# Reading a Toxin's Helix and Acidic Loop Through a Nanobody

The most distinctive residue on this surface is an aspartate in a loop, sitting beside a helix whose exposed face is mostly alanine, methionine and glutamine. A binder here has to satisfy a negative charge and also cover a fairly smooth, nonpolar patch. The target is a type II toxin-antitoxin system PemK/MazF family toxin from Chloroflexota.

Target sequence: MPSTTIYKQGDILLVPFPYTDQSAIKRRPAVVLSSETYNRLHPDIILAPITSQITNRPDEVSLVDWQTAGLLKPGVVKPILSSFDATLVRRQLGKLSANDLQAVRAMFAQILDLNP

The binder is a nanobody, which meets its target mainly through three loops, CDR1, CDR2 and CDR3. Both chains are numbered sequentially from their first residue.

Starting nanobody: QVQLVESGGGSVQAGGSLRLSCAASGSTSSIKSMGWFRQAPGKEREGVAALYVALLSTYYADSVKGRFTVSLDNAKNTVYLQMNSLKPEDTALYYCAAALRFHSRLLPVEDYDYWGQGTQVTVSA

The aspartate is the target's D65. In the starting model, the binder's R105, in CDR3, formed a salt bridge with it. K32 in CDR1 paired with the target's D59, while CDR2 and F102 of CDR3 lay along the helix. The structures and the binding effects described here were all computed, not measured; they are plausible, but they remain predictions.

## CDR2 over the helix

Y52V and Y59R came together, both in CDR2. The variant's predicted grip on the target was much looser than before, so the working design stayed as it was. Y52 had rested against the target's Q102, A103 and A106, and Y59 had hydrogen-bonded to N99. No trustworthy placement came back for V52 or R59, so the contacts could not explain the drop or divide the blame.

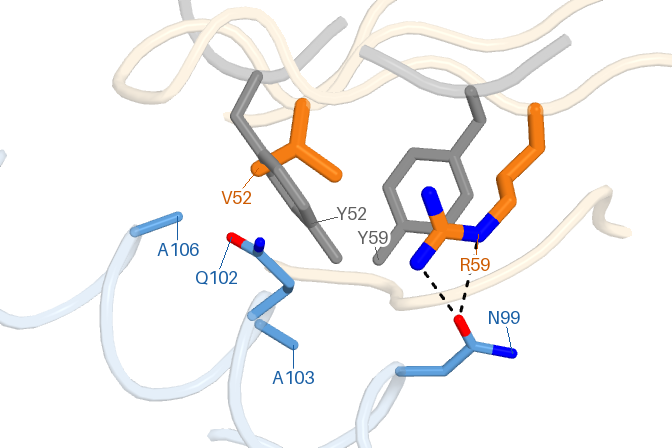
Close-up of Y52V and Y59R, with the target's N99, Q102, A103 and A106; the old side chains are gray, the new ones orange and the target's residues blue. The close-ups each come from a single predicted structure, whose polar contacts are dashed; the discussion ignores those that don't recur across predictions.

S57N, also in CDR2, was tested alone. It was likely a much poorer binder than the working design, which was kept. S57 had hydrogen-bonded to the target's Q102, whereas the position of N57 could not be modelled reliably. Asparagine is also polar, so its larger size may have been the trouble.

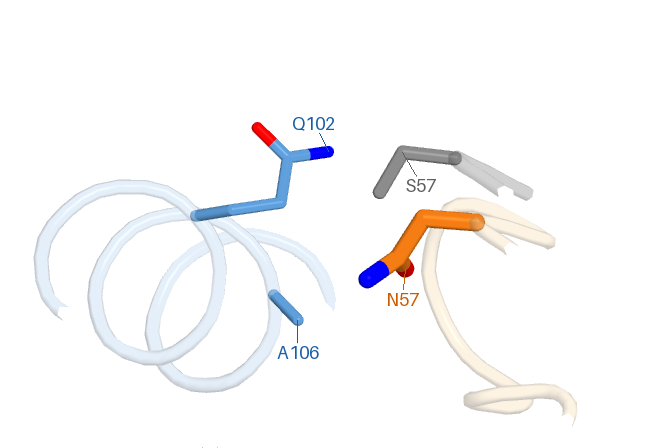
Close-up of S57N, with the target's Q102 and A106.

Next, Y52W was paired with S57R. With both in place, binding came out far weaker in the prediction than for the working design, and neither was kept. The original pair had covered Q102, A103 and A106 and hydrogen-bonded to Q102; the new pair had no dependable pose. Both substitutions add bulk, which may have been hard to fit against the helix, though the variant could not say which mattered more.

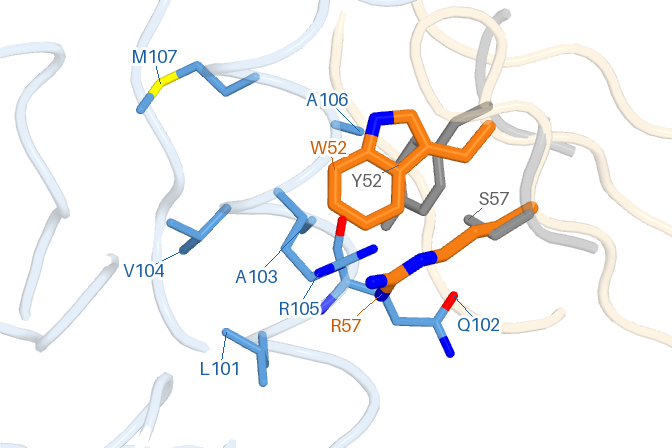
Close-up of Y52W and S57R, laid onto the earlier design's pose, with the target's helix residues L101 to M107.

Y52S and Y59Q replaced two tyrosines with smaller polar residues. The likely effect was that predicted binding got much weaker, and the starting sequence remained the working design. Y52's packing on Q102, A103 and A106 and Y59's bond to N99 had no readable replacement. Losing two aromatic rings at once probably left less surface to cover the helix.

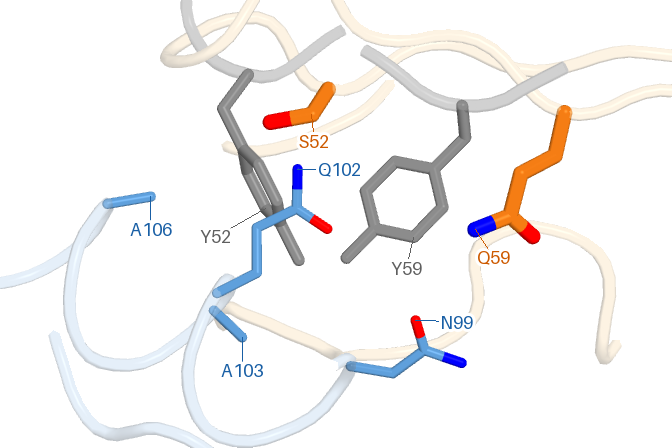
Close-up of Y52S and Y59Q, with the target's N99, Q102, A103 and A106.

## Position 59 and its surroundings

Y59R returned, this time with P108T in CDR3 and with Y52 intact. The note on this pair: predicted binding went up, and both substitutions were carried forward. R59 kept the hydrogen bond to the target's N99 that Y59 had made. Position 108 had no steady contact before or after, and the binder's R105 lost its salt bridge with D65. The contacts therefore did not explain the gain, and its source stayed open.

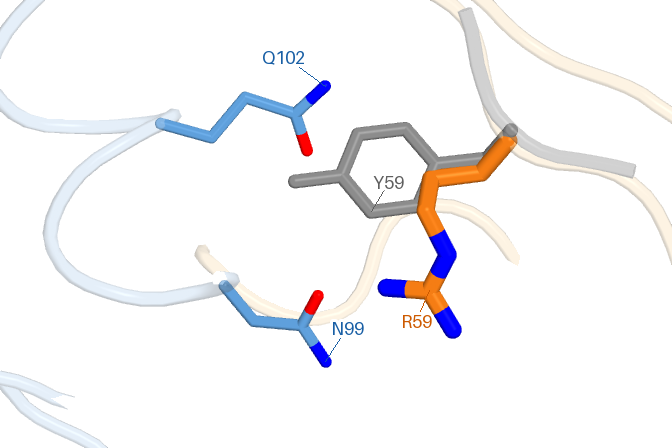
Close-up of Y59R, with the target's N99 and Q102.

T28I in CDR1, Y52V and R59Y in CDR2, and D111N in CDR3 were then made together. The variant's grip on the target was predicted to be much tighter than before, and all four joined P108T in the working design. V52 made only light contact with Q102 and A106, where Y52 had packed more fully. Y59, restored, gave up R59's bond to N99 and lay against Q102 instead.

Elsewhere, the backbone of H103 gained a hydrogen bond to Q102, and the binder's R105 recovered its salt bridge with D65. In exchange, K32 lost its contacts with P58 and D59, and L55 its contact with A109. Positions 28 and 111 had no steady contact. The renewed pairing of opposite charges at D65 may have helped, but four substitutions arrived at once and none can be given the credit.

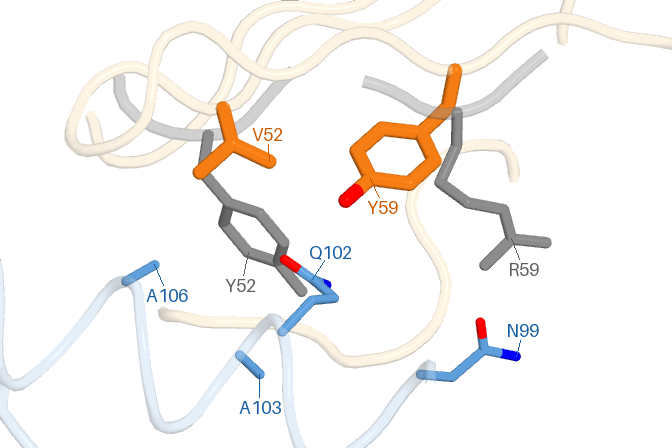
Close-up of Y52V and R59Y, with the target's N99, Q102, A103 and A106.

## K32 and its partners across the interface

K32D in CDR1 was combined with F102Y in CDR3. This was likely a much poorer binder than the working design, which did not change. K32 had by now settled against the target's Q110, while F102 covered A106, M107 and Q110. Neither new side chain could be placed with confidence. Aspartate reverses the lysine's charge on a surface that already carries acidic residues, a possible source of repulsion, but F102Y was changed too.

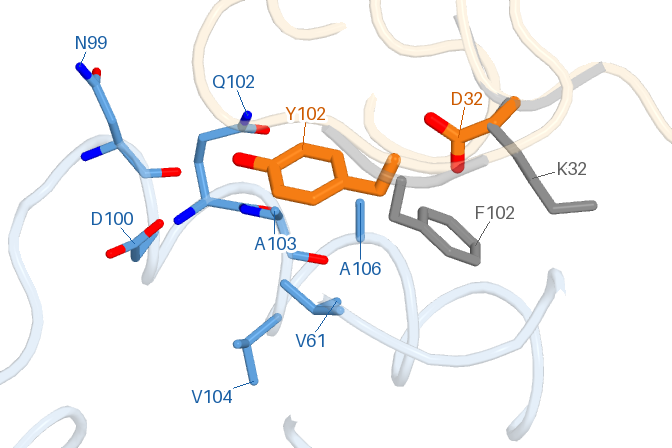
Close-up of F102Y and K32D, laid onto the earlier design's pose, with target residues including V61, N99, D100, Q102 and A106.

K32L, L55Y, L100I and R101D spanned all three loops. With the four together, binding came out far weaker in the prediction than for the working design, and all were dropped. K32 had touched Q110, L55 had packed on the target's R105 and A106, and L100 had only grazed P58. R101's side chain had hydrogen-bonded to the backbone of N56 and R57. No reliable contacts could be read for the replacements. Aspartate is shorter than arginine and oppositely charged, so losing that anchor may have contributed.

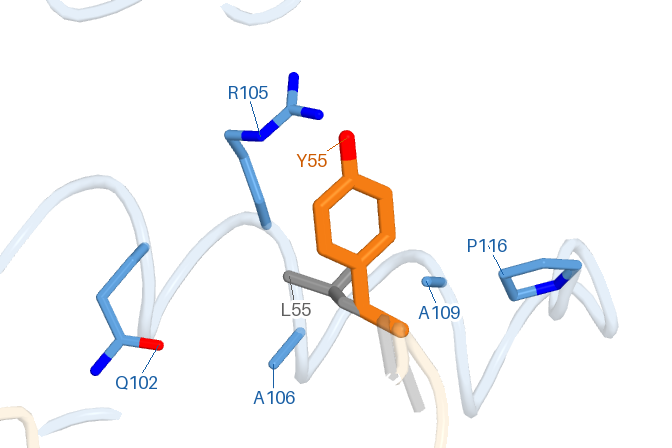
Close-up of L55Y, laid onto the earlier design's pose, with the target's Q102, R105, A106, A109 and P116.

K32G, A54Y, F102Y and R105K followed as a set. The likely effect was that predicted binding got much weaker, so the working design stood. A54 had sat against A106 and Q110, and F102 against A106, M107 and Q110. The binder's R105 had packed on V64 and paired with D65. The model offered no dependable view of the new contacts. Lysine keeps arginine's positive charge, so lost charge at 105 is not an obvious culprit; the much larger side chain at 54 may have been one.

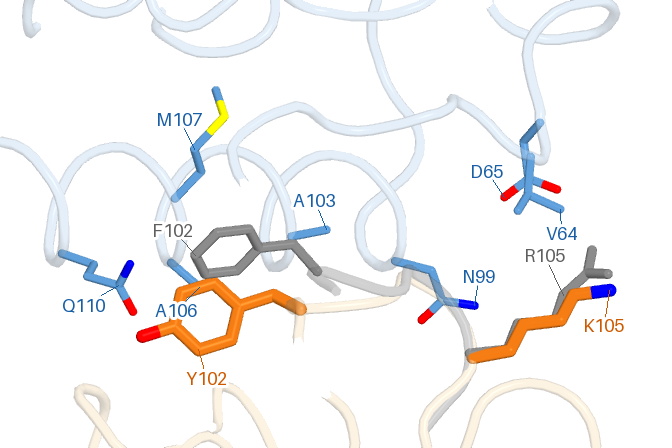
Close-up of F102Y and R105K, laid onto the earlier design's pose, with target residues including V64, D65, N99, A106 and Q110.

K32N was tested alone. The note here: predicted binding went down sharply, and lysine was retained. K32 had been lying against the target's Q110, and N32 had no pose firm enough to interpret. Asparagine is shorter and uncharged, so reach, charge or both may matter at this position.

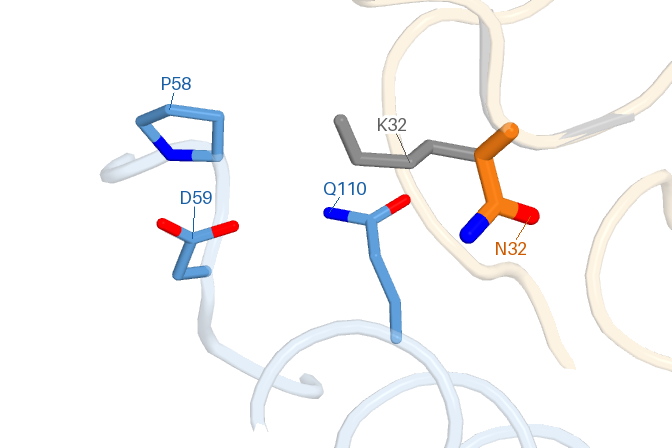
Close-up of K32N, laid onto the earlier design's pose, with the target's P58, D59 and Q110.

## The polar edge and its neighbors

A54G and L56E in CDR2 came with H103S and S104G in CDR3. The variant's predicted grip was much looser than before, and none of the four was carried forward. A54 had packed on A106 and Q110, and L56 on P116. H103 had bonded to Q102 through its backbone, and S104 had touched V64 and N99 while hydrogen-bonding to D100. The altered interface could not be resolved. Glycine has no side chain to replace serine's at D100, which may be part of the cost.

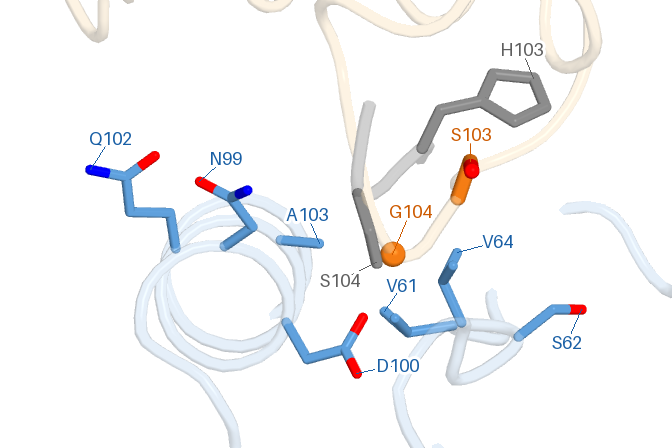
Close-up of S104G and H103S, with target residues including V61, V64, N99, D100 and Q102.

Y59R was then tested by itself, now beside V52. It was likely a poorer binder than the working design, by a plain rather than a large margin, and Y59 stayed. The tyrosine's packing on Q102 gave way to an arginine hydrogen bond with N99. That bond probably did not repay the lost aromatic surface. Arginine had featured in an improved variant earlier, but with Y52 and P108T, so the surroundings may matter.

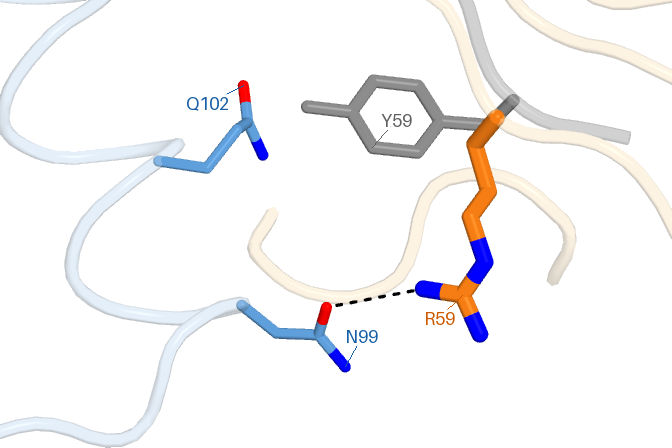
Close-up of Y59R, with the target's N99 and Q102.

L55M and F102Y were paired. With them, binding came out far weaker in the prediction than for the working design, and both originals were kept. Yet M55 still packed on the target's R105 and A106. Y102 held A106, M107 and Q110, reached V61 and added a hydrogen bond to Q110, while R101 gained one to N56. The contacts do not explain this result; if anything, they point the other way.

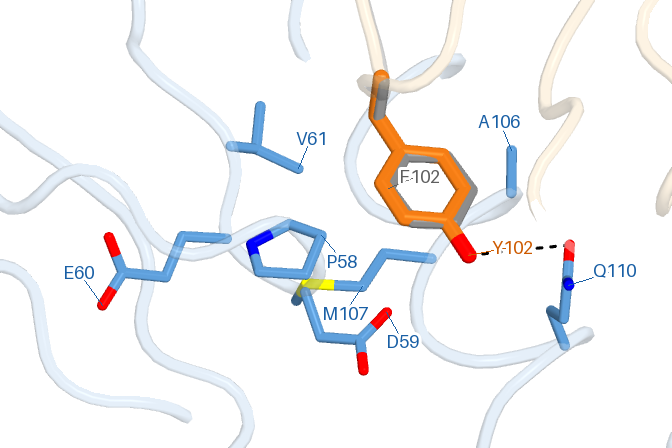
Close-up of F102Y, with target residues including P58, V61, A106, M107 and Q110.

## The D65 corner

R105Y changed a single CDR3 residue. The likely effect was that predicted binding got stronger, a plain gain, and Y105 entered the working design. Arginine had packed on V64 and formed a salt bridge with D65. Tyrosine packed on V64, D65 and N99 and hydrogen-bonded to both D65 and N99. The backbone of S104 also gained a bond to Q102. Tyrosine combines an aromatic ring with a polar hydroxyl, which probably suits a corner where nonpolar and polar residues meet.

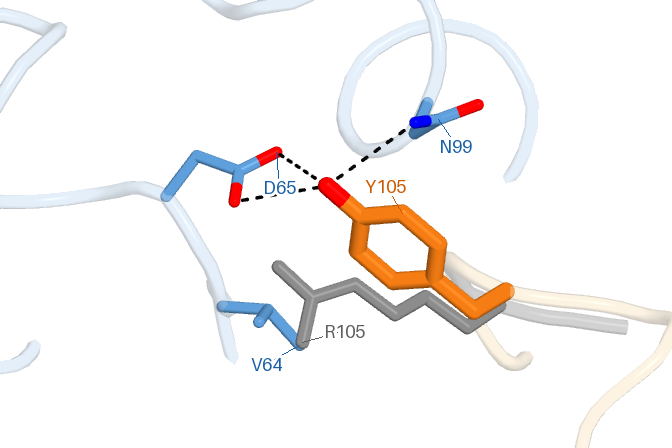
Close-up of R105Y, with the target's V64, D65 and N99.

## F102 and the helix face

F102S also stood alone. The note on it: predicted binding went down, plainly but not drastically, and phenylalanine was kept. F102 had packed on A106, M107 and Q110; S102 made only faint contact with V61, A103, A106 and M107. The S104 backbone bond to Q102 disappeared as well. Serine is small and polar, so it probably covers this nonpolar patch poorly.

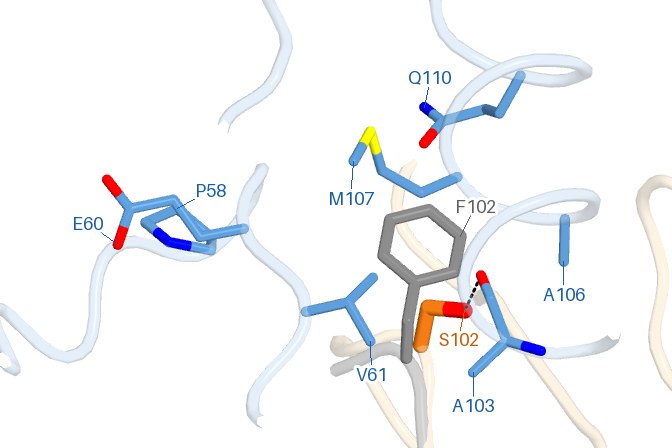
Close-up of F102S, with target residues including V61, A103, A106, M107 and Q110.

K32L, V52Q, L55H and Y59L were introduced together. The variant's grip on the target was predicted to be much looser than before, and the working design was unchanged. K32 had rested on Q110, V52 had lightly touched Q102 and A106, L55 had packed on the target's R105 and A106, and Y59 had covered Q102. None of the replacements had a clear placement. Losing K32 may have contributed, since replacing it alone was also costly in the prediction, but the four effects cannot be separated.

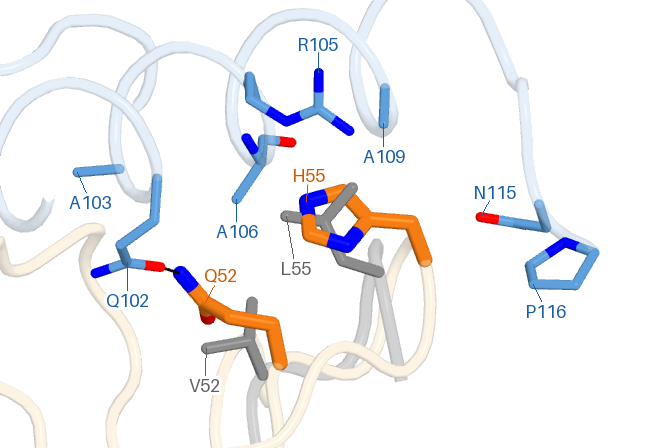
Close-up of L55H and V52Q, with target residues including Q102, A103, R105, A106 and P116.

## The assembled interface

The overall best was the working design that took on R105Y. It differs from the start by T28I, Y52V, R105Y, P108T and D111N, and its predicted binding is far stronger than the starting design's.

Final nanobody: QVQLVESGGGSVQAGGSLRLSCAASGSISSIKSMGWFRQAPGKEREGVAALVVALLSTYYADSVKGRFTVSLDNAKNTVYLQMNSLKPEDTALYYCAAALRFHSYLLTVENYDYWGQGTQVTVSA

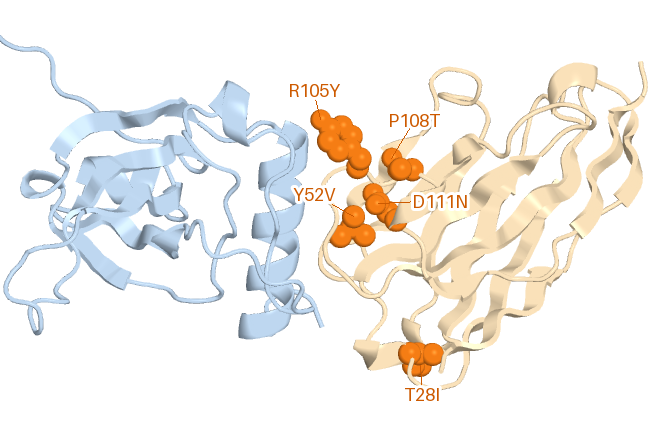
The whole final complex, with the target in pale blue, the binder in pale orange and the side chains that differ from the start as orange spheres.

## What this target wants from a binder

The predictions favor a nonpolar cover for the helix, framed by well-placed polar contacts. At 102, phenylalanine suits A106 and M107. Serine alone was poorer, and tyrosine appeared only in poorer combinations, so its own effect is unsettled.

At 105, tyrosine is favored over arginine for meeting V64, D65 and N99 together. At 32, lysine should stay: asparagine alone was much poorer, and aspartate, leucine and glycine all appeared in much poorer combinations.

In CDR2, position 59 favors tyrosine against Q102 when valine is at 52. Valine and arginine at these two positions fared poorly together both times, though arginine belonged to an improved variant when Y52 was present. Serine at 57 was favored over the larger asparagine in the starting design. The predictions also lean toward keeping a small alanine at 54 and leucine at 55, but their replacements were tested only in company.

R101, whose side chain reaches the backbone of N56, and S104, which bonds to D100, look worth preserving with similar caution. What to avoid is a small polar residue at 102, the loss of lysine at 32, and any assumption that more contacts must raise the predicted binding.